# An antibody Fv against a Thermus HTH HARE-type domain

An arginine at the end of a helix stands out in this site, because both antibody chains reach it. The target is an HTH HARE-type domain-containing protein from Thermus, and the site combines basic and nonpolar helical residues with a tryptophan and a histidine in the adjoining loop.

Target sequence: MAFREWVVEILKEAGRPLHYREVGLKLKEKGHWREVQDPVKIARIRLSALARWHRSPVVALGKGVYALKEEADTSPAP

Starting antibody: VH: EVQLVQSGAEVKKPGSSVKVSCKASGGSISDYEVSWVRQAPGQGLEWMGAIFPFLNKPNYAQKFQGRVTITADESTSTAYMELSSLRSEDTAVYYCARTGESPTALHYWGQGTLVTVSS VL: NFMLTQPHSVSESPGKTVTISCTRSSGSIGRNYVQWYQQRPGSAPTTVIYEYNKRPSGVPDRFSGSIDSSSNSASLTISGLKTEDEADYYCQSLDSSTKQSIFGGGTKLTVL

Predicted structure:
Amino acid sequence: MAFREWVVEILKEAGRPLHYREVGLKLKEKGHWREVQDPVKIARIRLSALARWHRSPVVALGKGVYALKEEADTSPAP
Amino acid sequence: EVQLVQSGAEVKKPGSSVKVSCKASGGSISDYEVSWVRQAPGQGLEWMGAIFPFLNKPNYAQKFQGRVTITADESTSTAYMELSSLRSEDTAVYYCARTGESPTALHYWGQGTLVTVSS
Amino acid sequence: NFMLTQPHSVSESPGKTVTISCTRSSGSIGRNYVQWYQQRPGSAPTTVIYEYNKRPSGVPDRFSGSIDSSSNSASLTISGLKTEDEADYYCQSLDSSTKQSIFGGGTKLTVL
Repeated sequence: MAFREWVVEILKEAGRPLHYREVGLKLKEKGHWREVQDPVKIARIRLSALARWHRSPVVALGKGVYALKEEADTSPAP
Repeated sequence: EVQLVQSGAEVKKPGSSVKVSCKASGGSISDYEVSWVRQAPGQGLEWMGAIFPFLNKPNYAQKFQGRVTITADESTSTAYMELSSLRSEDTAVYYCARTGESPTALHYWGQGTLVTVSS
Repeated sequence: NFMLTQPHSVSESPGKTVTISCTRSSGSIGRNYVQWYQQRPGSAPTTVIYEYNKRPSGVPDRFSGSIDSSSNSASLTISGLKTEDEADYYCQSLDSSTKQSIFGGGTKLTVL
């Protein structure tokens, strides 16, 4: 299961937009990133990249916050 | 220090294809965006597309959609850009660039690859 | 896509201050970070400002960046100009609606 799929699950479970810090900590908590020393930093980098992919299932709402695309629709990243 | 080293200059005929490589040393490309940016003689920087290696997914500039293919090989820390149906207007220096700690800035740049398209 | 418009050229004397503008054609300049790249003749670009106003390690503090919402623009300011600052400068931002990276047309800085 890849980073994209894990993020979608985390956002679905939360039922609300999450800050990349929250996503990084949840990825570590679920055991997906056991060997990642700084999950918050890597989550920031990867979520920004994921939201920039043109077919992304997530959208950046600004200020480091991300949501599932079908919920957020149109807000640009900061 | 991360360095991006690109393949050497190429001379191509119209209608052919070119594939440029971009190898990272001193660091990985896996977590980062790798973009391709070209510059025709005497002209400005033109974004061609990007790849996100951990996703194995690209974005392409609208102008190049259908002619450009961008790929990455995480195991060798190498990105590739292939441009097909070459025209004389494609004569340019082609740069690869990787983001750094900031996910929005192209912090590391390759030395550039001159591609000359002439009949 | 929005456009980023820069002056074609600017010039100033050593020791003085120059400001290079980057005006966004649609949507707010504050919605998407602006980067600035320096390109000396024959060289690859290098980053001098990222995320509006941050400097990478090794970039002198005489380089600064700002935005102005009223003119919908970003600015690169170089104080204490040196002859080595003579280069082309490009602003860049992401159009997040189209996922396209947008470069300004570039500004040639001449240090007289």

Heavy-chain residues carry the prefix H: and light-chain residues L:, while target residues, such as that arginine, R52, carry none. Numbering is sequential along each chain. Each mutant is made from and compared with the reference, the best design so far. Every structure here is a model, and any rise, fall or lack of change in binding is calculated rather than measured.

## The CDR3 loops and the helix ending at R52

The first mutant changes P to L at position H:103, in CDR-H3. The proline rests against S48, and its backbone forms a hydrogen bond with R52. The predicted effect is positive, and this mutant becomes the reference. Leucine keeps the hydrogen bond and lies against R44 and I45, so its longer reach probably provides better nonpolar contact.

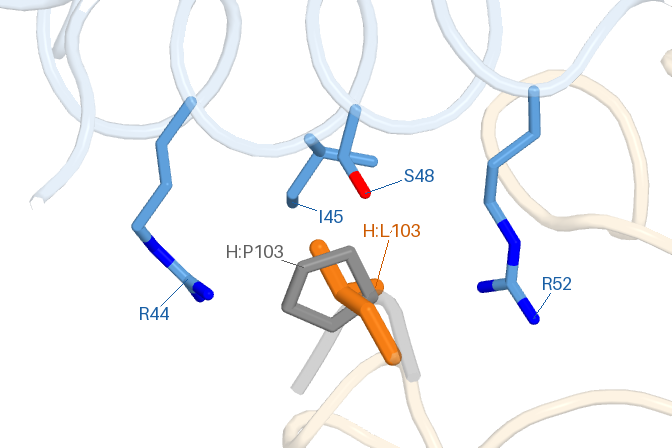
P to L at H:103, with the old side chain gray, the new one orange, and target residues R44, I45, S48 and R52 blue. Dashes in these pictures mark polar contacts in a single prediction; a bond that most other predictions lack is treated as absent in the text.

In CDR-L3, the next mutation is K to G at position L:99. The lysine lies along R52 and H54 and donates a hydrogen bond to the backbone of A51. Computed binding goes down sharply, and no reliable binding arrangement emerges. Glycine has no side chain to make these contacts, and it may also loosen the loop.

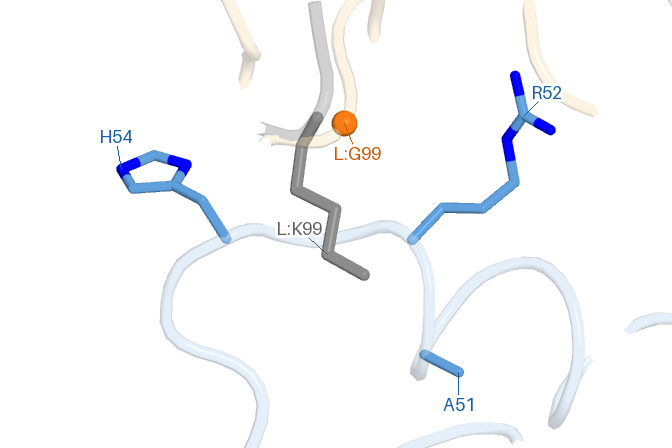
K to G at L:99, beside target residues A51, R52 and H54.

Changing L to W at position H:103 puts the largest side chain where leucine meets R44 and I45. This mutant scores far below the reference. The complex cannot be modelled with confidence, but a plausible reason is that the rigid indole fits poorly against the helix.

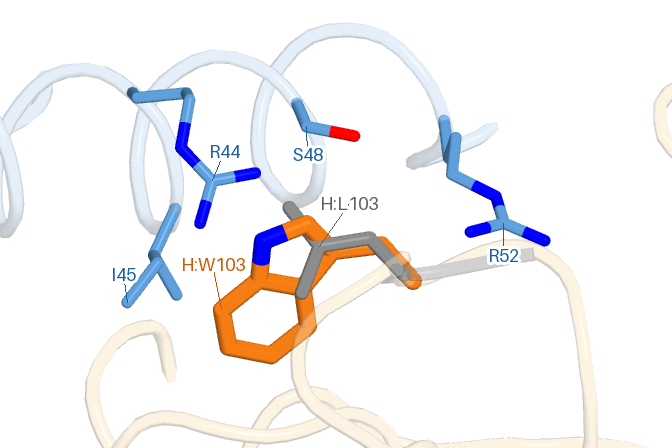
L to W at H:103, overlaid on the reference pose with target residues R44, I45, S48 and R52.

In CDR-H2, L to F at position H:55 replaces a leucine that touches the target's L50. The predicted effect is strongly negative, and the antibody's placement becomes uncertain. Both side chains are hydrophobic, which suggests that size or shape matters here as well.

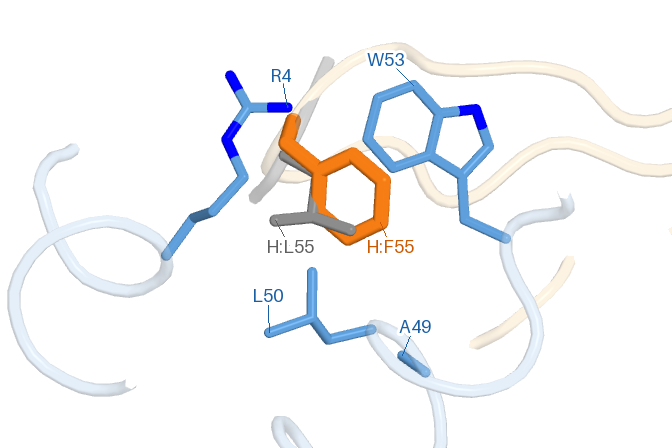
L to F at H:55, near target residues R4, A49, L50 and W53.

The mutation L to F at position H:103 offers R44 and I45 a single aromatic ring in place of their leucine partner. In silico, it underperforms by a wide margin. There is no dependable model of its contacts, though a flat ring may be unable to settle where the branched leucine does.

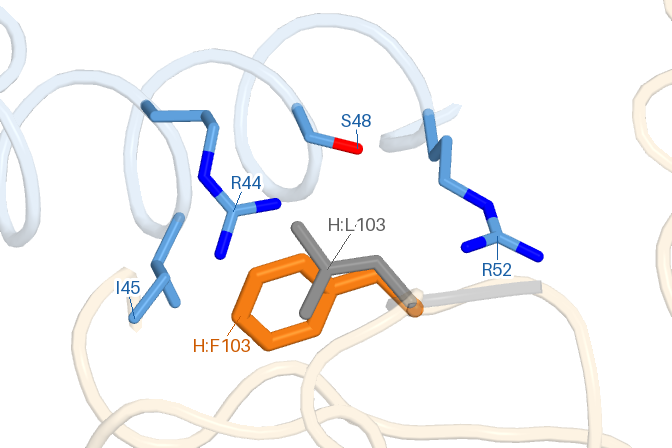
L to F at H:103, superimposed on the reference pose with target residues R44, I45, S48 and R52.

With L to Q at position H:103, the side chain beside R44 and I45 becomes polar while staying similar in size. Computed binding goes down steeply, leaving no trustworthy pose. Bulk is an unlikely cause. More probably, leucine's nonpolar contact is lost and the neutral amide offers too little in return.

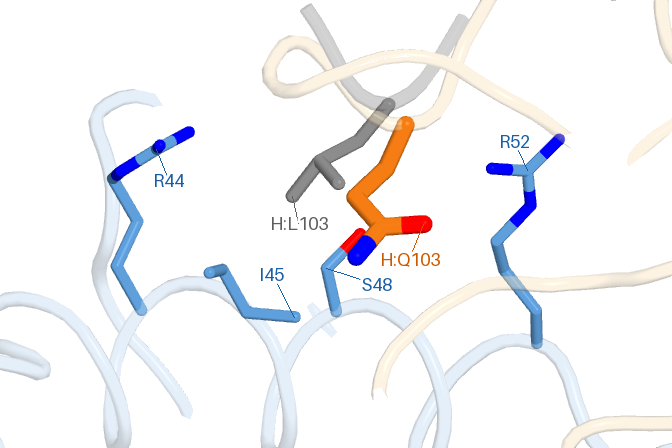
L to Q at H:103, placed on the reference pose with target residues R44, I45, S48 and R52.

## CDR-H2 and the target's aromatic residues

The next mutant carries P to T at position H:58, where the proline only grazes W53 and H54. It scores above the reference and takes its place, so H:T58 is carried forward with H:L103. The threonine's backbone forms a hydrogen bond with H54, and elsewhere H:D31 gains side-chain contact with R46. Removing the proline ring frees a backbone amide and relaxes the chain, which may matter more than the threonine side chain itself.

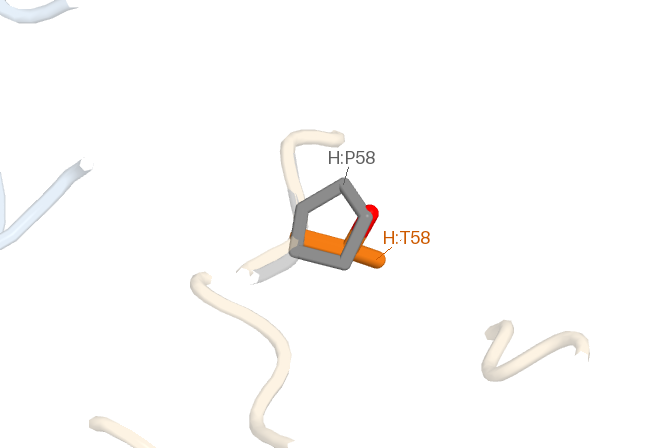
P to T at H:58, with no target residue near enough to be drawn.

Nearby, F to P at position H:54 replaces an aromatic ring nestled against F3, R46 and A49. The predicted effect is large and negative, with no convincing complex. Proline probably cannot span the same surface, and it may distort the loop. This mutant does not separate the two explanations.

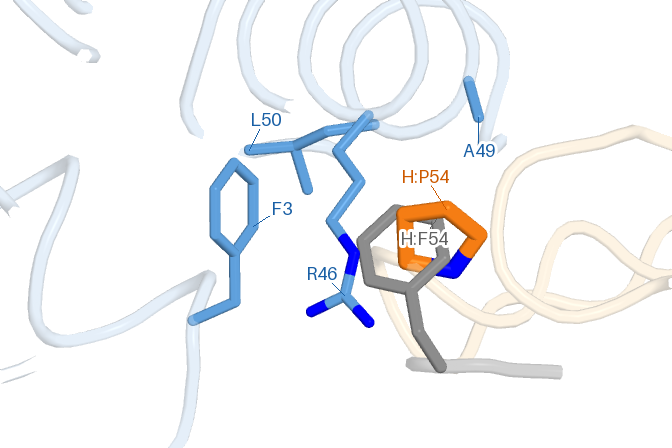
F to P at H:54, overlaid on the reference pose with target residues F3, R46, A49 and L50.

## The nonpolar surface at I45 and L50

In CDR-H1, Y to E at position H:32 exchanges the tyrosine lying on I45 for an acid. The mutant falls far below the reference in its computed score, and its pose is unresolved. Although the site is rich in positive charge, this position faces a nonpolar side chain, which likely suits a ring better than a carboxylate.

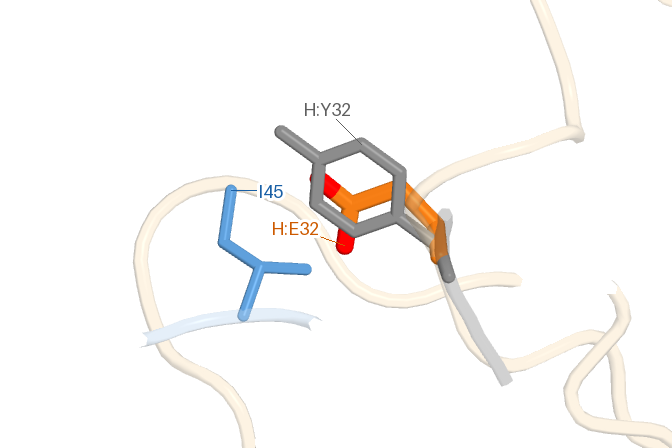
Y to E at H:32, set on the reference pose beside target residue I45.

The mutation L to Y at position H:103 substitutes a hydroxyl-bearing ring for the leucine that contacts R44 and I45. Computed binding goes down markedly, and no contacts can be assigned with confidence. Taken with tryptophan and phenylalanine, the result suggests that this position accommodates aromatic rings poorly.

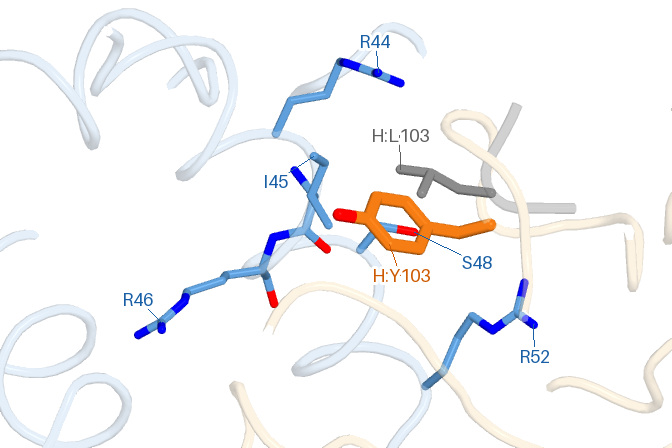
L to Y at H:103, overlaid on the reference pose with target residues R44, I45, R46, S48 and R52.

Changing L to R at position H:55 brings a long, charged side chain to the contact with L50. This mutant greatly underperforms the reference in silico and yields no reliable pose. Repulsion from the target's R4 could contribute. Since phenylalanine also does poorly, however, the simpler inference is that the spot favors leucine's compact, nonpolar shape.

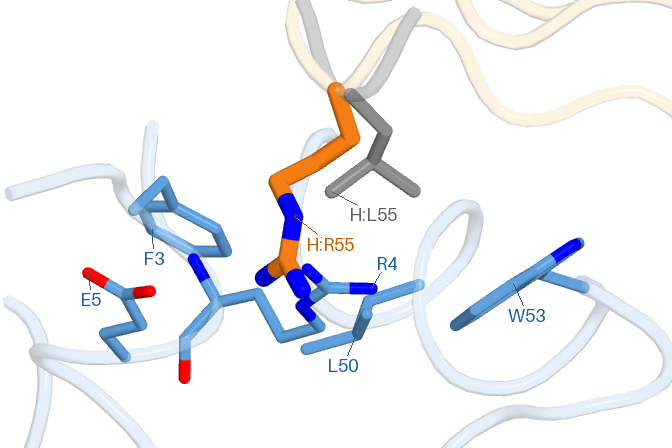
L to R at H:55, superimposed on the reference pose with target residues F3, R4, E5, L50 and W53.

## The target's arginines and the adjoining loop

The mutation D to K at position H:31 reverses the charge of an aspartate that touches I42 and R46 and forms a salt bridge with the latter. Its predicted effect is strongly negative. The model gives no firm placement, presumably because attraction to R46 has turned into repulsion.

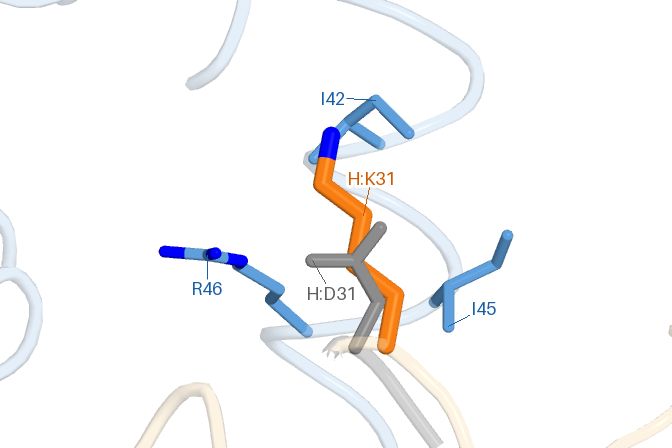
D to K at H:31, placed on the reference pose with target residues I42, I45 and R46.

Next, K to A at position H:57 shortens a lysine that leans on W53 and sits close to the positive charge of R4. Computed binding goes up, and H:A57 joins the reference. Alanine still touches W53, and the backbone of neighboring H:T58 gains a hydrogen bond to that tryptophan. The likely benefit is that repulsion from R4 disappears while the useful contact remains.

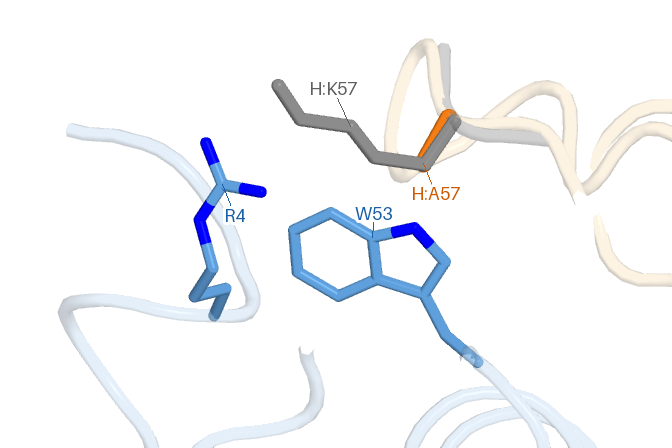
K to A at H:57, beside target residues R4 and W53.

With D to Q at position H:31, a longer, neutral amide replaces the acid paired with R46. The mutant scores below the reference. The antibody adopts a different pose, in which the glutamine only brushes A49 and R52 and the salt bridge is absent. Together with the lysine result, this points to a preference for negative charge at H:31.

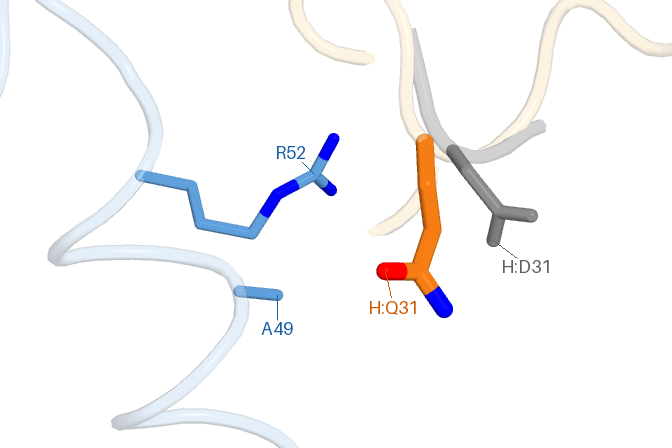
D to Q at H:31, with the reference antibody overlaid on the mutant's pose near target residues A49 and R52.

The mutation L to E at position H:103 places an acid where leucine contacts R44 and I45 and bonds through its backbone to R52. It outperforms the reference in silico and is carried forward. Glutamate forms a salt bridge with R44, rests against S48 and keeps the backbone hydrogen bond. Elsewhere, H:E101 regains the salt bridge with K41 seen in the starting design, while H:N59 loses some close contact with H54. Glutamine has nearly the same shape and does far worse, so the charge is probably what repays the loss of leucine.

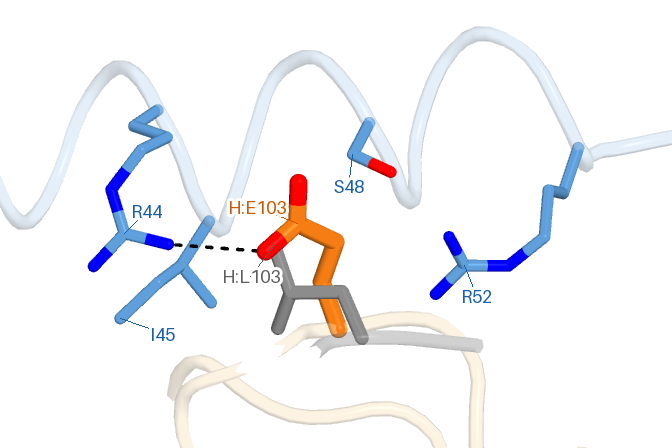
L to E at H:103, among target residues R44, I45, S48 and R52.

Changing N to Y at position H:59 replaces an asparagine that touches W53 and forms hydrogen bonds with the backbones of R52 and H54 and with the H54 side chain. Computed binding goes down a long way, and the complex is no longer well defined. Tyrosine is probably too large to reproduce the small amide's network of bonds.

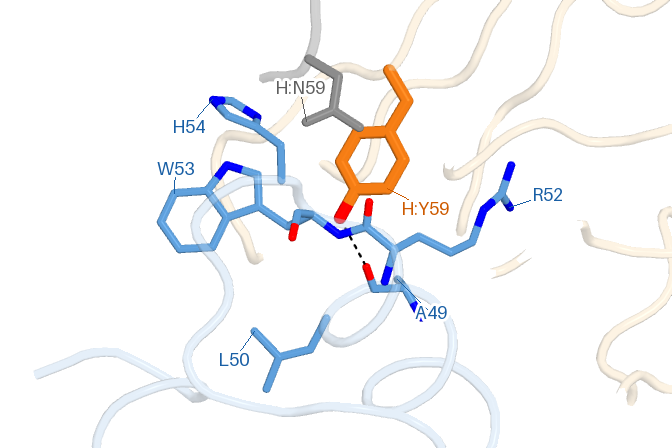
N to Y at H:59, near target residues A49, L50, R52, W53 and H54.

## The whole interface

The best design of the series differs from the start by K to A at position H:57, P to T at position H:58 and P to E at position H:103. It scores far above the starting antibody, and its interface is predicted with confidence.

Final antibody: VH: EVQLVQSGAEVKKPGSSVKVSCKASGGSISDYEVSWVRQAPGQGLEWMGAIFPFLNATNYAQKFQGRVTITADESTSTAYMELSSLRSEDTAVYYCARTGESETALHYWGQGTLVTVSS VL: NFMLTQPHSVSESPGKTVTISCTRSSGSIGRNYVQWYQQRPGSAPTTVIYEYNKRPSGVPDRFSGSIDSSSNSASLTISGLKTEDEADYYCQSLDSSTKQSIFGGGTKLTVL

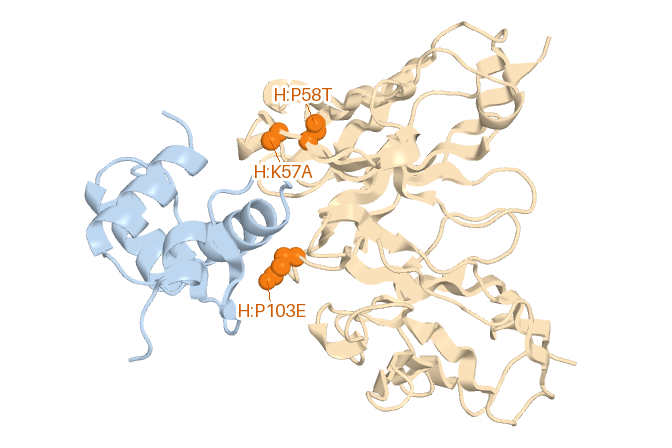
The final complex, with the target pale blue, the antibody pale orange and the side chains that differ from the start shown as orange spheres.

The predictions favor acids placed directly opposite the target's basic residues: H:D31 against R46 and H:E103 against R44. In the model, H:E33 likewise pairs with R52 and H:E101 with K41, although neither position is varied here.

Between these charges, the predictions favor well-fitted hydrophobic side chains, with H:Y32 on I45, H:F54 against F3, R46 and A49, and H:L55 on L50. The untested H:F52 and L:L94 add contact around R52. At the end of the helix and the loop beyond it, the preferred residues are a small, uncharged H:A57, an H:T58 whose backbone is free to form hydrogen bonds, the compact amide of H:N59 and the long side chain of L:K99.

The same calculations argue against positive charge near R4 or R46, aromatic rings at H:55 or H:103, and a neutral amide where an acid can pair with arginine. They also disfavor charged replacements at H:32 and H:55, proline at H:54 or H:58, a bulky ring at H:59 and removal of the side chain at L:99.